User: A lone tryptophan lies among phenylalanines at the site on this bacterial cold-shock protein. What does an antibody Fv need there?

Target: MSKEQGVVKWFNDAKGFGFIQRETGEDVFVHFRAIQGEGYRSLKEGQAVEFVVTTGDKGLQAEEVTKL

Starting Fv: VH: QVQLQQSGPRLVRPSQTLSLTCAISGDSVDANLVLWSWIRQSPSRGLEWLGRTFYYVTWINDYAVSVKSRITVNPDTSRNQFTLQLNSVTPEDTALYYCARDNFGLDKEDPSGLYYWGQGTLVTVSS VL: QSALTQPASVSGSPGQSITISCTGTSSDIGRFNDVNWYQQHPDKAPKVLLYEDNKRASGVSSRFSGSKSGNTASLTISGLQAEDQADYHCSSANGDVEAVFGGGTKLTVL

Predicted structure:
């Protein structure tokens, strides 16, 4: 799958998940384990990101999430 | 006001499946970003979070690593409830089981935390 | 096992202040892991006292306060009253997004 760009809609550090707003389509779930890079695996509302959308058992998930 | 009413058997034999139900009033099981959780309590382990189900765009589940291979938490929108299934139980699964509602915490007036709990169900696992 | 360490019991007399500690590893308690505190009376479900380390839940007396420094969170109860006799639990999310609880502290008011 090719990578997409989007904007973090919200992310809760204590719960370890959030959602990314895509250019088109439904919001996509992001788990903290999918966040690439060093340091703390967290995102902030409004953060631009690059990611791959995959289909899991429970719907669409973001993988290989990189902060832009 | 949100209320959680638990039901289910209180005695389960080893190797069987523990099944509990939590009926919700005052809220909907598919309310956006409301986390429906199961927690158990025993003298030896104290409070232990087991897992949750919640809806946002799709249904999402998270399970504690210690029970991940044996647990399922399912919503039932038609009956406005959610269930716990814990497979292959042993006496170590004997505990007081609670369902609870956790707020995601997007709104300052609805902060994160386990504010609503069911009444508790003491489940004994023995022969 | 509990990932967060609390003293098994504390005691105090009416009017005194007491503090209950909750210590974890940096992955369980730290700068980014919010700590909640719960009060539990006998035969009842836990009740939220504090969230986000030091914020009081609605209806909770100002006698309850919280703090966090390094890997240790603390609950302080001032002006101790008989109805404060209960079990107290701390919780946080660990680095794997599991909610974790301390082993609980029994507070006795003498």
């Amino acid at each position: 799958m090719s990578k997409e760009q989007g904007v973090v809609k919200w992310f809760n550090d204590a719960k370890g998940f959030g959602f990314i707003q895509r250019e088109t389509g439904e919001d996509v779930f992001v788990h903290f384990r999918a966040i690439q890079g060093e340091g703390y695996r967290s995102l902030k509302e409004g953060q631009a990101v690059e990611f791959v959308v995959t289909t899991g058992d429970k719907g669409l998930q973001a993988e290989e999430v990189t902060k832009l | 006001q949100v209320q959680l009413q638990q039901s289910g058997p209180r005695l389960v034999r080893p190797s069987q499946t523990l099944s509990l139900t939590c009926a919700i009033s005052g809220d909907s099981v598919d309310a956006n970003l409301v986390l429906w959780s199961w927690i158990r309590q025993s003298p030896s382990r104290g409070l232990e979070w087991l897992g949750r189900t919640f809806y946002y765009v799709t249904w999402i589940n998270d399970y504690a690593v210690s029970v991940k291979s044996r647990i399922t938490v399912n919503p039932d929108t038609s009956r406005n409830q959610f269930t716990l299934q814990l497979n292959s139980v042993t006496p170590e699964d004997t505990a007081l089981y609670y369902c609870a509602r956790d707020n995601f915490g997007l709104d300052k007036e609805d902060p994160s935390g386990l504010y609503y709990w069911g009444q508790g169900t003491l489940v004994t696992v023995s022969s | 096992q509990s990932a967060l360490t609390q003293p098994a019991s504390v005691s105090g007399s009416p009017g005194q202040s007491i503090t209950i500690s909750c210590t974890g590893t940096s992955s369980d308690i730290g700068r980014f892991n919010d700590v909640n505190w719960y009060q539990q009376h006998p035969d009842k479900a836990p009740k939220v006292l504090l969230y986000e380390d030091n914020k009081r839940a609605s209806g909770v007396s100002s006698r309850f306060s919280g703090s966090k420094s390094g890997n240790t969170a603390s609950l302080t109860i001032s002006g101790l009253q008989a109805e404060d006799q209960a079990d107290y639990h701390c919780s946080s999310a660990n680095g794997d997004v599991e909610a974790v609880f301390g082993g609980g502290t029994k507070l006795t008011v003498l």

Expert: All structures and binding effects here are predictions, not experimental findings. H: and L: mark the Fv's heavy and light chains, each numbered sequentially, and unprefixed residues are the target's. Each mutant faces the incumbent, the best design so far.

User: Would H:F54I with L:A93G bind better or worse than the start?

Expert: Neither; the prediction is about the same, so the start stays. In CDR-H2, isoleucine rests against F17 as phenylalanine does, suggesting that the ring is dispensable. In CDR-L3, glycine gives up most of alanine's contact with A14.

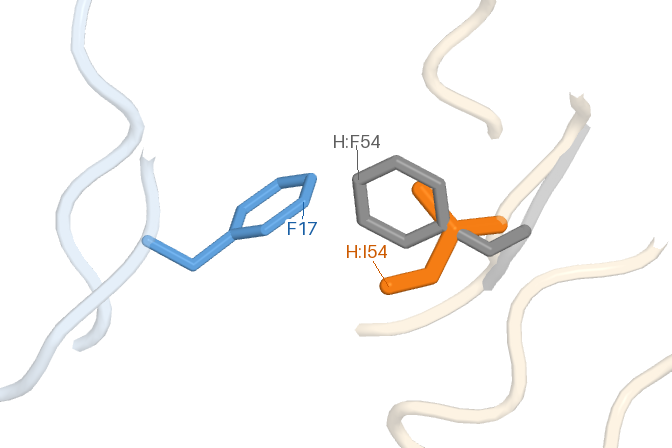
H:F54I beside F17, with the old side chain gray, the new one orange and the target blue. In every panel, a dashed line is a polar contact in that particular model; the discussion ignores those that don't recur across predictions.

User: Is binding lost with H:T58S?

Expert: No, predicted binding is preserved, and the incumbent stands. This CDR-H2 threonine only grazes K58, and serine only grazes Q61, so the missing methyl probably has little to do.

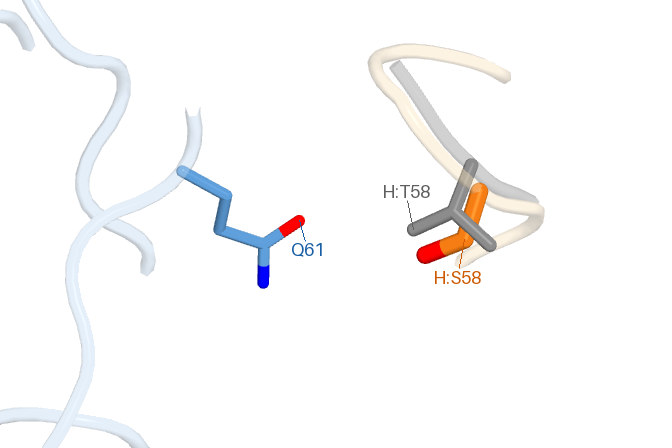
H:T58S beside Q61.

User: How would H:R52S with H:S112R change the interaction?

Expert: The pair is expected to weaken it and is dropped. In the incumbent, H:R52 in CDR-H2 hydrogen-bonds to the K15 backbone, and H:S112 in CDR-H3 also bonds to K15. The mutant cannot be placed reliably, so disruption around that lysine is only an inference.

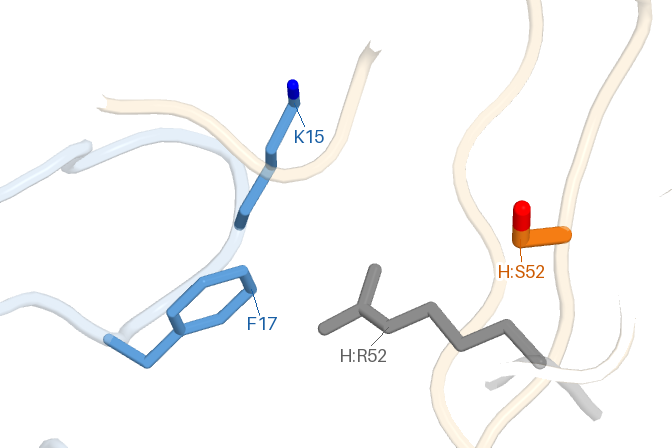
H:R52S with K15 and F17.

User: Is H:Y55Q worse at binding than the incumbent?

Expert: No, it is predicted to be better and becomes the incumbent. The CDR-H2 tyrosine has no stable target contact, whereas glutamine hydrogen-bonds to K58, plausibly because its flexible amide suits the lysine. A backbone hydrogen bond also links H:D30 to K58, and H:Y56 meets G59.

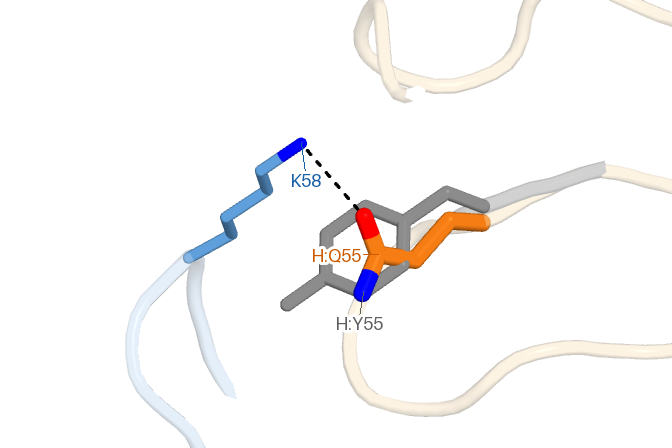
H:Y55Q beside K58.

User: Does H:N32G bind more tightly than the incumbent?

Expert: No, less tightly in the model. The CDR-H1 asparagine lies against K58, which glycine hardly reaches. Neighbouring H:L33 loses F17 and F19, and H:F104 loses K15, so glycine may loosen the loop and its surroundings.

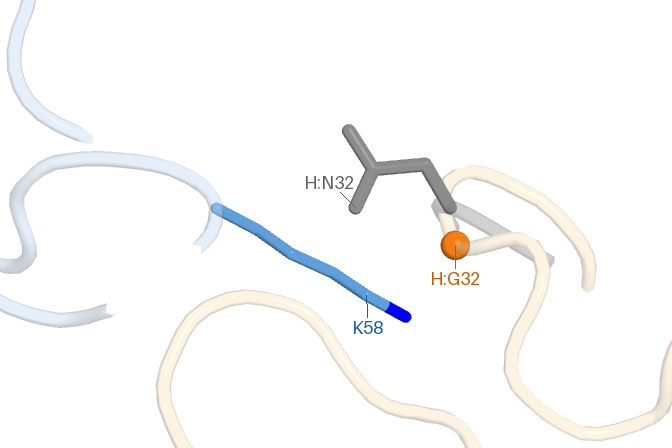
H:N32G beside K58.

User: Would L:D34L be worth keeping?

Expert: No, predicted binding declines. Leucine keeps this CDR-L1 position's contact with A14 and adds D13, but L:F32 loses A14. A hydrophobic group may be poorly suited to the edge of a charged loop.

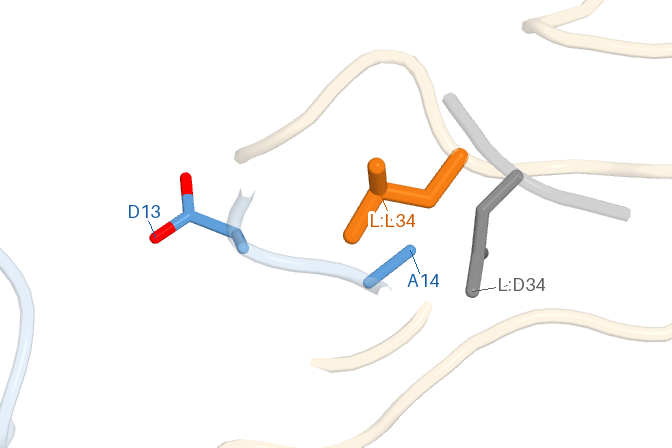
L:D34L with D13 and A14.

User: Would H:S112N bind better or worse?

Expert: Neither; it is modelled as about the same and is not adopted. In the current incumbent, this serine has no steady target contact, and asparagine only brushes N12 and K15.

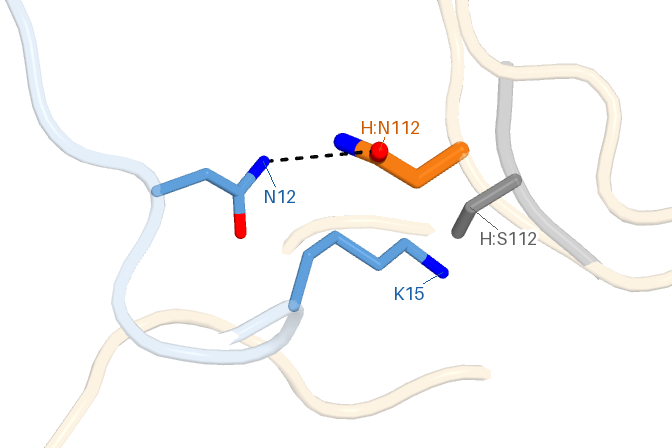
H:S112N with N12 and K15.

User: Is binding lost with H:R52F plus H:S112Q?

Expert: Yes, predicted binding declines. Phenylalanine reaches F17 but cannot donate arginine's hydrogen bond to the K15 backbone, and glutamine scarcely meets K15. The H:Q55 bond to K58 also disappears. Both mutants lacking H:R52 fare worse, which implicates the arginine, although both also alter H:S112.

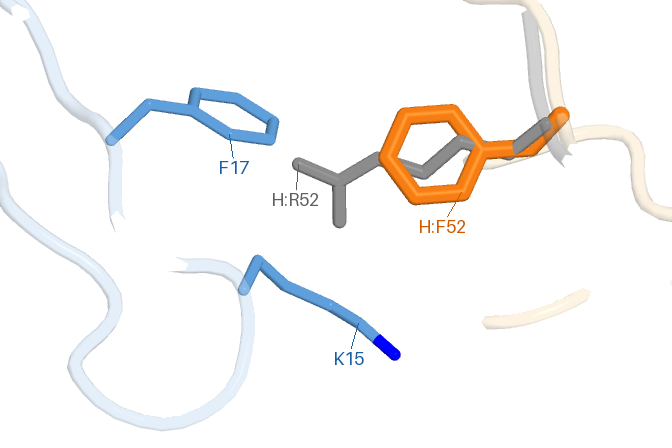
H:R52F with K15 and F17.

User: How would H:V57L change the interaction?

Expert: It would weaken it, by the prediction. This CDR-H2 valine fits against G59, L60 and Q61. Leucine adds K58, but H:D30 loses its bond to K58 and H:Y56 loses G59. The longer side chain may push its neighbours off the target.

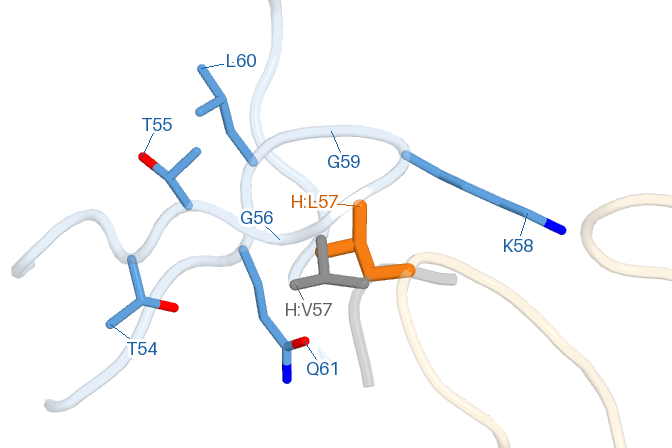
H:V57L with K58, G59, L60 and Q61.

User: Is H:L35Y with H:V57L worse than the incumbent?

Expert: Yes, computed binding is worse. In CDR-H1, tyrosine keeps leucine's contacts with K15 and F17 and bonds to the K15 backbone, while H:R52 loses its own bond there. H:L57 picks up G56 and K58 but leaves L60. Since H:V57L is unfavorable alone, the tyrosine's effect is unclear.

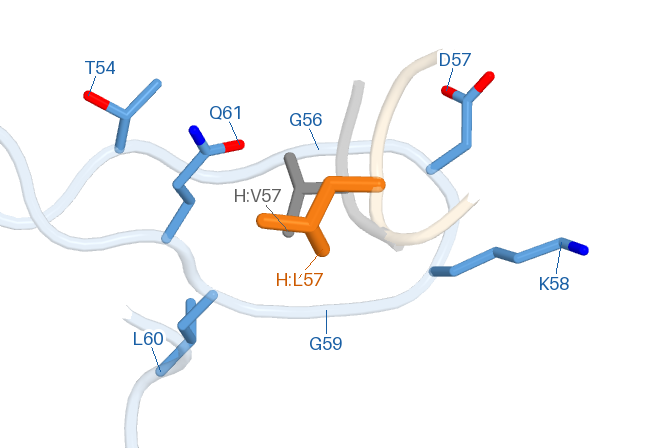
H:V57L with G56, K58, G59 and Q61.

User: Does H:T58S with H:F104V bind more tightly?

Expert: Yes, more tightly in the model, and both mutations enter the incumbent. Serine grazes Q61 as threonine does. In CDR-H3, valine gives up phenylalanine's packing against K15 and F17, but H:N103 gains a backbone hydrogen bond to K15, perhaps because the loop has room to settle. The earlier neutral result for H:T58S points toward H:F104V, though that comes from a different background.

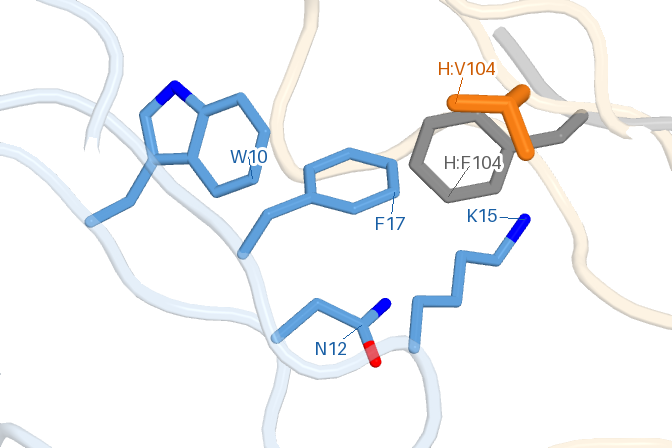
H:F104V with W10, N12, K15 and F17.

User: Would L:V97K be worth keeping?

Expert: Not especially; predicted binding barely changes, so valine stays. Lysine retains this CDR-L3 position's contacts with G16 and F32, adding a salt bridge to D13 and hydrogen bonds to the D13 and R41 backbones. However, H:N103 loses its K15 bond, and H:K108 loses W10 and a salt bridge to E45. Gains and losses may cancel.

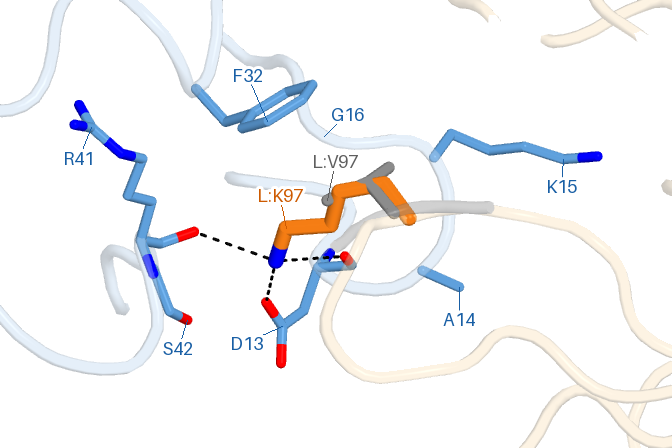
L:V97K with D13, G16, F32 and R41.

User: Would H:D102E bind better or worse?

Expert: Worse than the incumbent, as modelled. Either acid forms a salt bridge from CDR-H3 to K15, but glutamate's extra methylene may displace the loop. H:N103 loses its K15 bond and H:K108 loses W10 and E45, and new contacts from H:V104 to N12 and H:L106 to W10 apparently do not compensate.

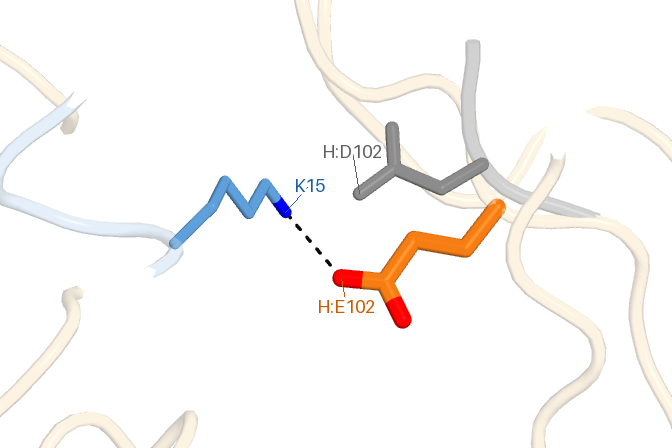
H:D102E beside K15.

User: Is binding lost with H:Q55Y plus L:V97G?

Expert: Yes, it is predicted to decline. Tyrosine leans on K58 without glutamine's hydrogen bond, reversing an earlier gain. Glycine only skims G16 and F32, where valine sits snugly. Either change could contribute.

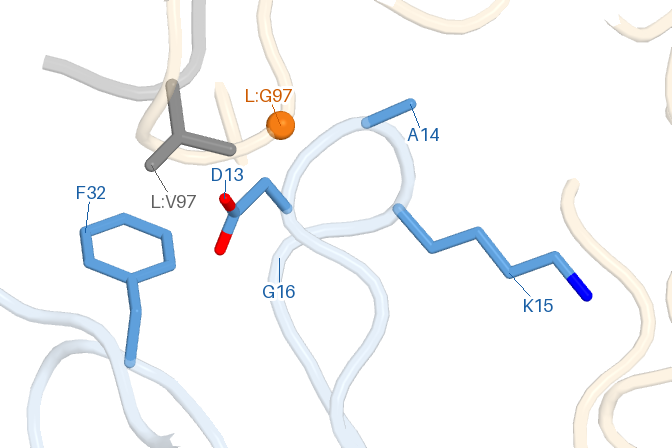
L:V97G with D13, A14, K15, G16 and F32.

User: How would H:I60R with H:V104L change the interaction?

Expert: The pair is expected to weaken it greatly. In the incumbent, H:I60 in CDR-H2 lies against F29 and H31, while H:V104 only brushes K15. Arginine may be hard to accommodate against those rings, but no dependable structure emerges for the mutant, and neither mutation can be singled out.

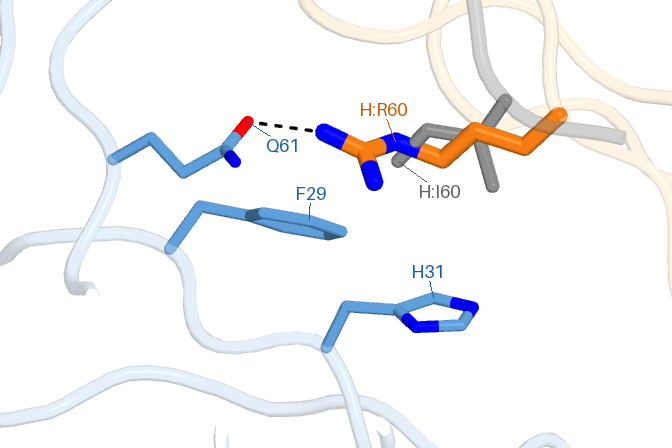
H:I60R with F29, H31 and Q61.

User: Is H:Y56A worse at binding than the incumbent?

Expert: No, it is predicted to be better and takes over as incumbent. The CDR-H2 tyrosine contacts F19, F29 and G59, and alanine keeps only F29. Yet H:V57 now reaches F29 and bonds backbone to backbone with D57, while H:L33 trades F19 and F29 for W10. Less bulk seems to let the loop sit closer, even at the cost of the H:Q55 hydrogen bond to K58.

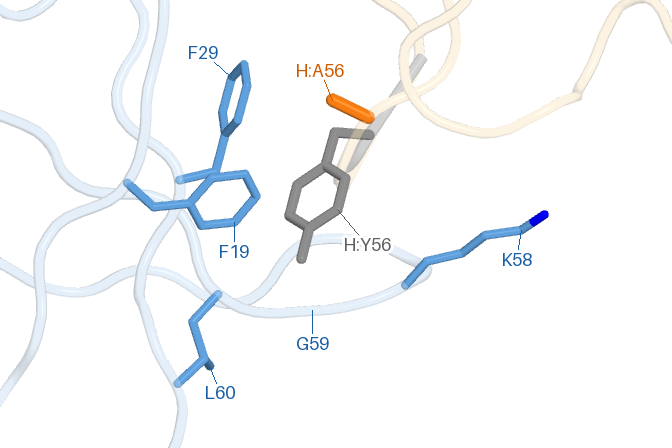
H:Y56A with F19, F29, K58 and G59.

User: Does H:I60F bind more tightly?

Expert: No, about as tightly in the model, so isoleucine stays. Phenylalanine keeps F29 and H31 and adds Q61, suggesting that either hydrophobic shape covers this patch adequately.

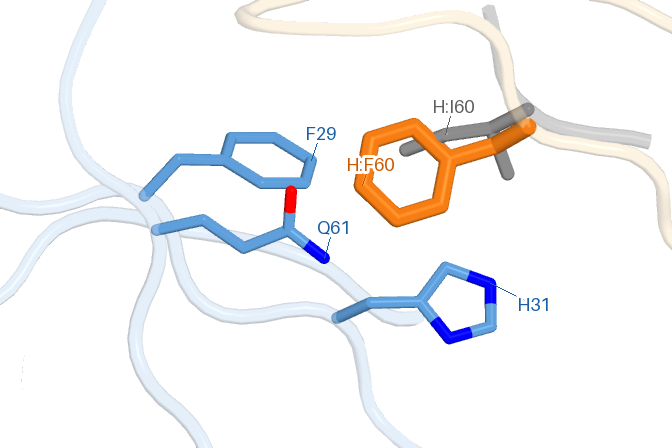
H:I60F with F29, H31 and Q61.

User: Would L:D34E be worth keeping?

Expert: Not especially; computed binding hardly moves, and aspartate stays. Glutamate keeps the A14 contact, while L:R31 gains a salt bridge to D13 and a hydrogen bond to S42. The contacts do not explain why these bring no benefit. Compared with leucine, though, another acid seems well tolerated.

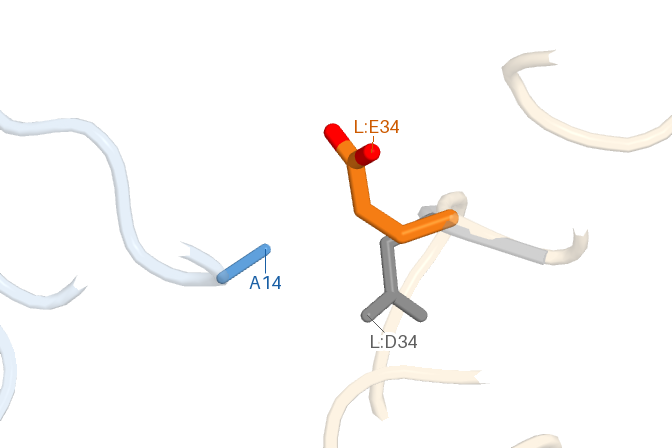
L:D34E beside A14.

User: Which design is best overall?

Expert: The one carrying H:Y55Q, H:Y56A, H:T58S and H:F104V. It is predicted to bind far better than the start, with a confidently modelled interface.

Final Fv: VH: QVQLQQSGPRLVRPSQTLSLTCAISGDSVDANLVLWSWIRQSPSRGLEWLGRTFQAVSWINDYAVSVKSRITVNPDTSRNQFTLQLNSVTPEDTALYYCARDNVGLDKEDPSGLYYWGQGTLVTVSS VL: QSALTQPASVSGSPGQSITISCTGTSSDIGRFNDVNWYQQHPDKAPKVLLYEDNKRASGVSSRFSGSKSGNTASLTISGLQAEDQADYHCSSANGDVEAVFGGGTKLTVL

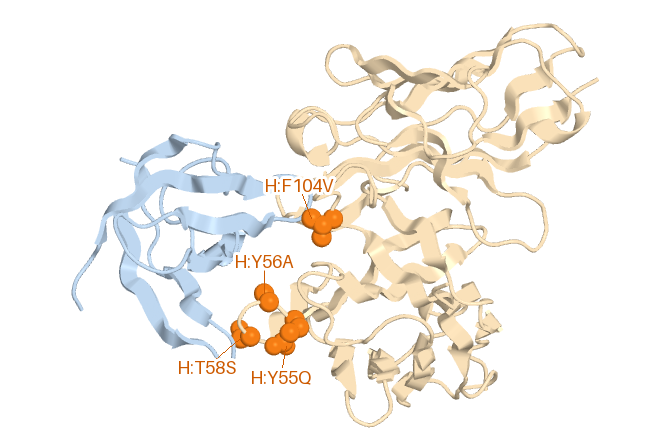
The final complex, with the target pale blue, the binder pale orange and side chains that differ from the start as orange spheres.

User: What does this target want from a binder?

Expert: The predictions favor polar partners for K15: a short acid at H:D102 and an arginine at H:R52 that reaches its backbone. The aromatic face takes hydrophobic cover, with H:L33, H:L35, H:F54, H:V104 and H:L106 over W10 and F17, and isoleucine or phenylalanine at H:60 over F29 and H31. Nearby, H:D62 pairs with H31 and R33, and L:V97 covers K15 and F32.

They also favor a compact CDR-H2, with glutamine at H:55 beside K58, alanine at H:56, and valine at H:57, whose backbone bonds to D57 and K58. H:S58 adds a hydrogen bond to Q61.

They argue against lengthening H:V57 or H:D102, glycine at H:32 and leucine at L:34. Replacing H:R52 or putting arginine at H:60 also looks risky, though that evidence comes only from paired mutations. Extra contacts alone are a poor guide here, and side chains that leave room for neighbouring backbone hydrogen bonds appear to serve better.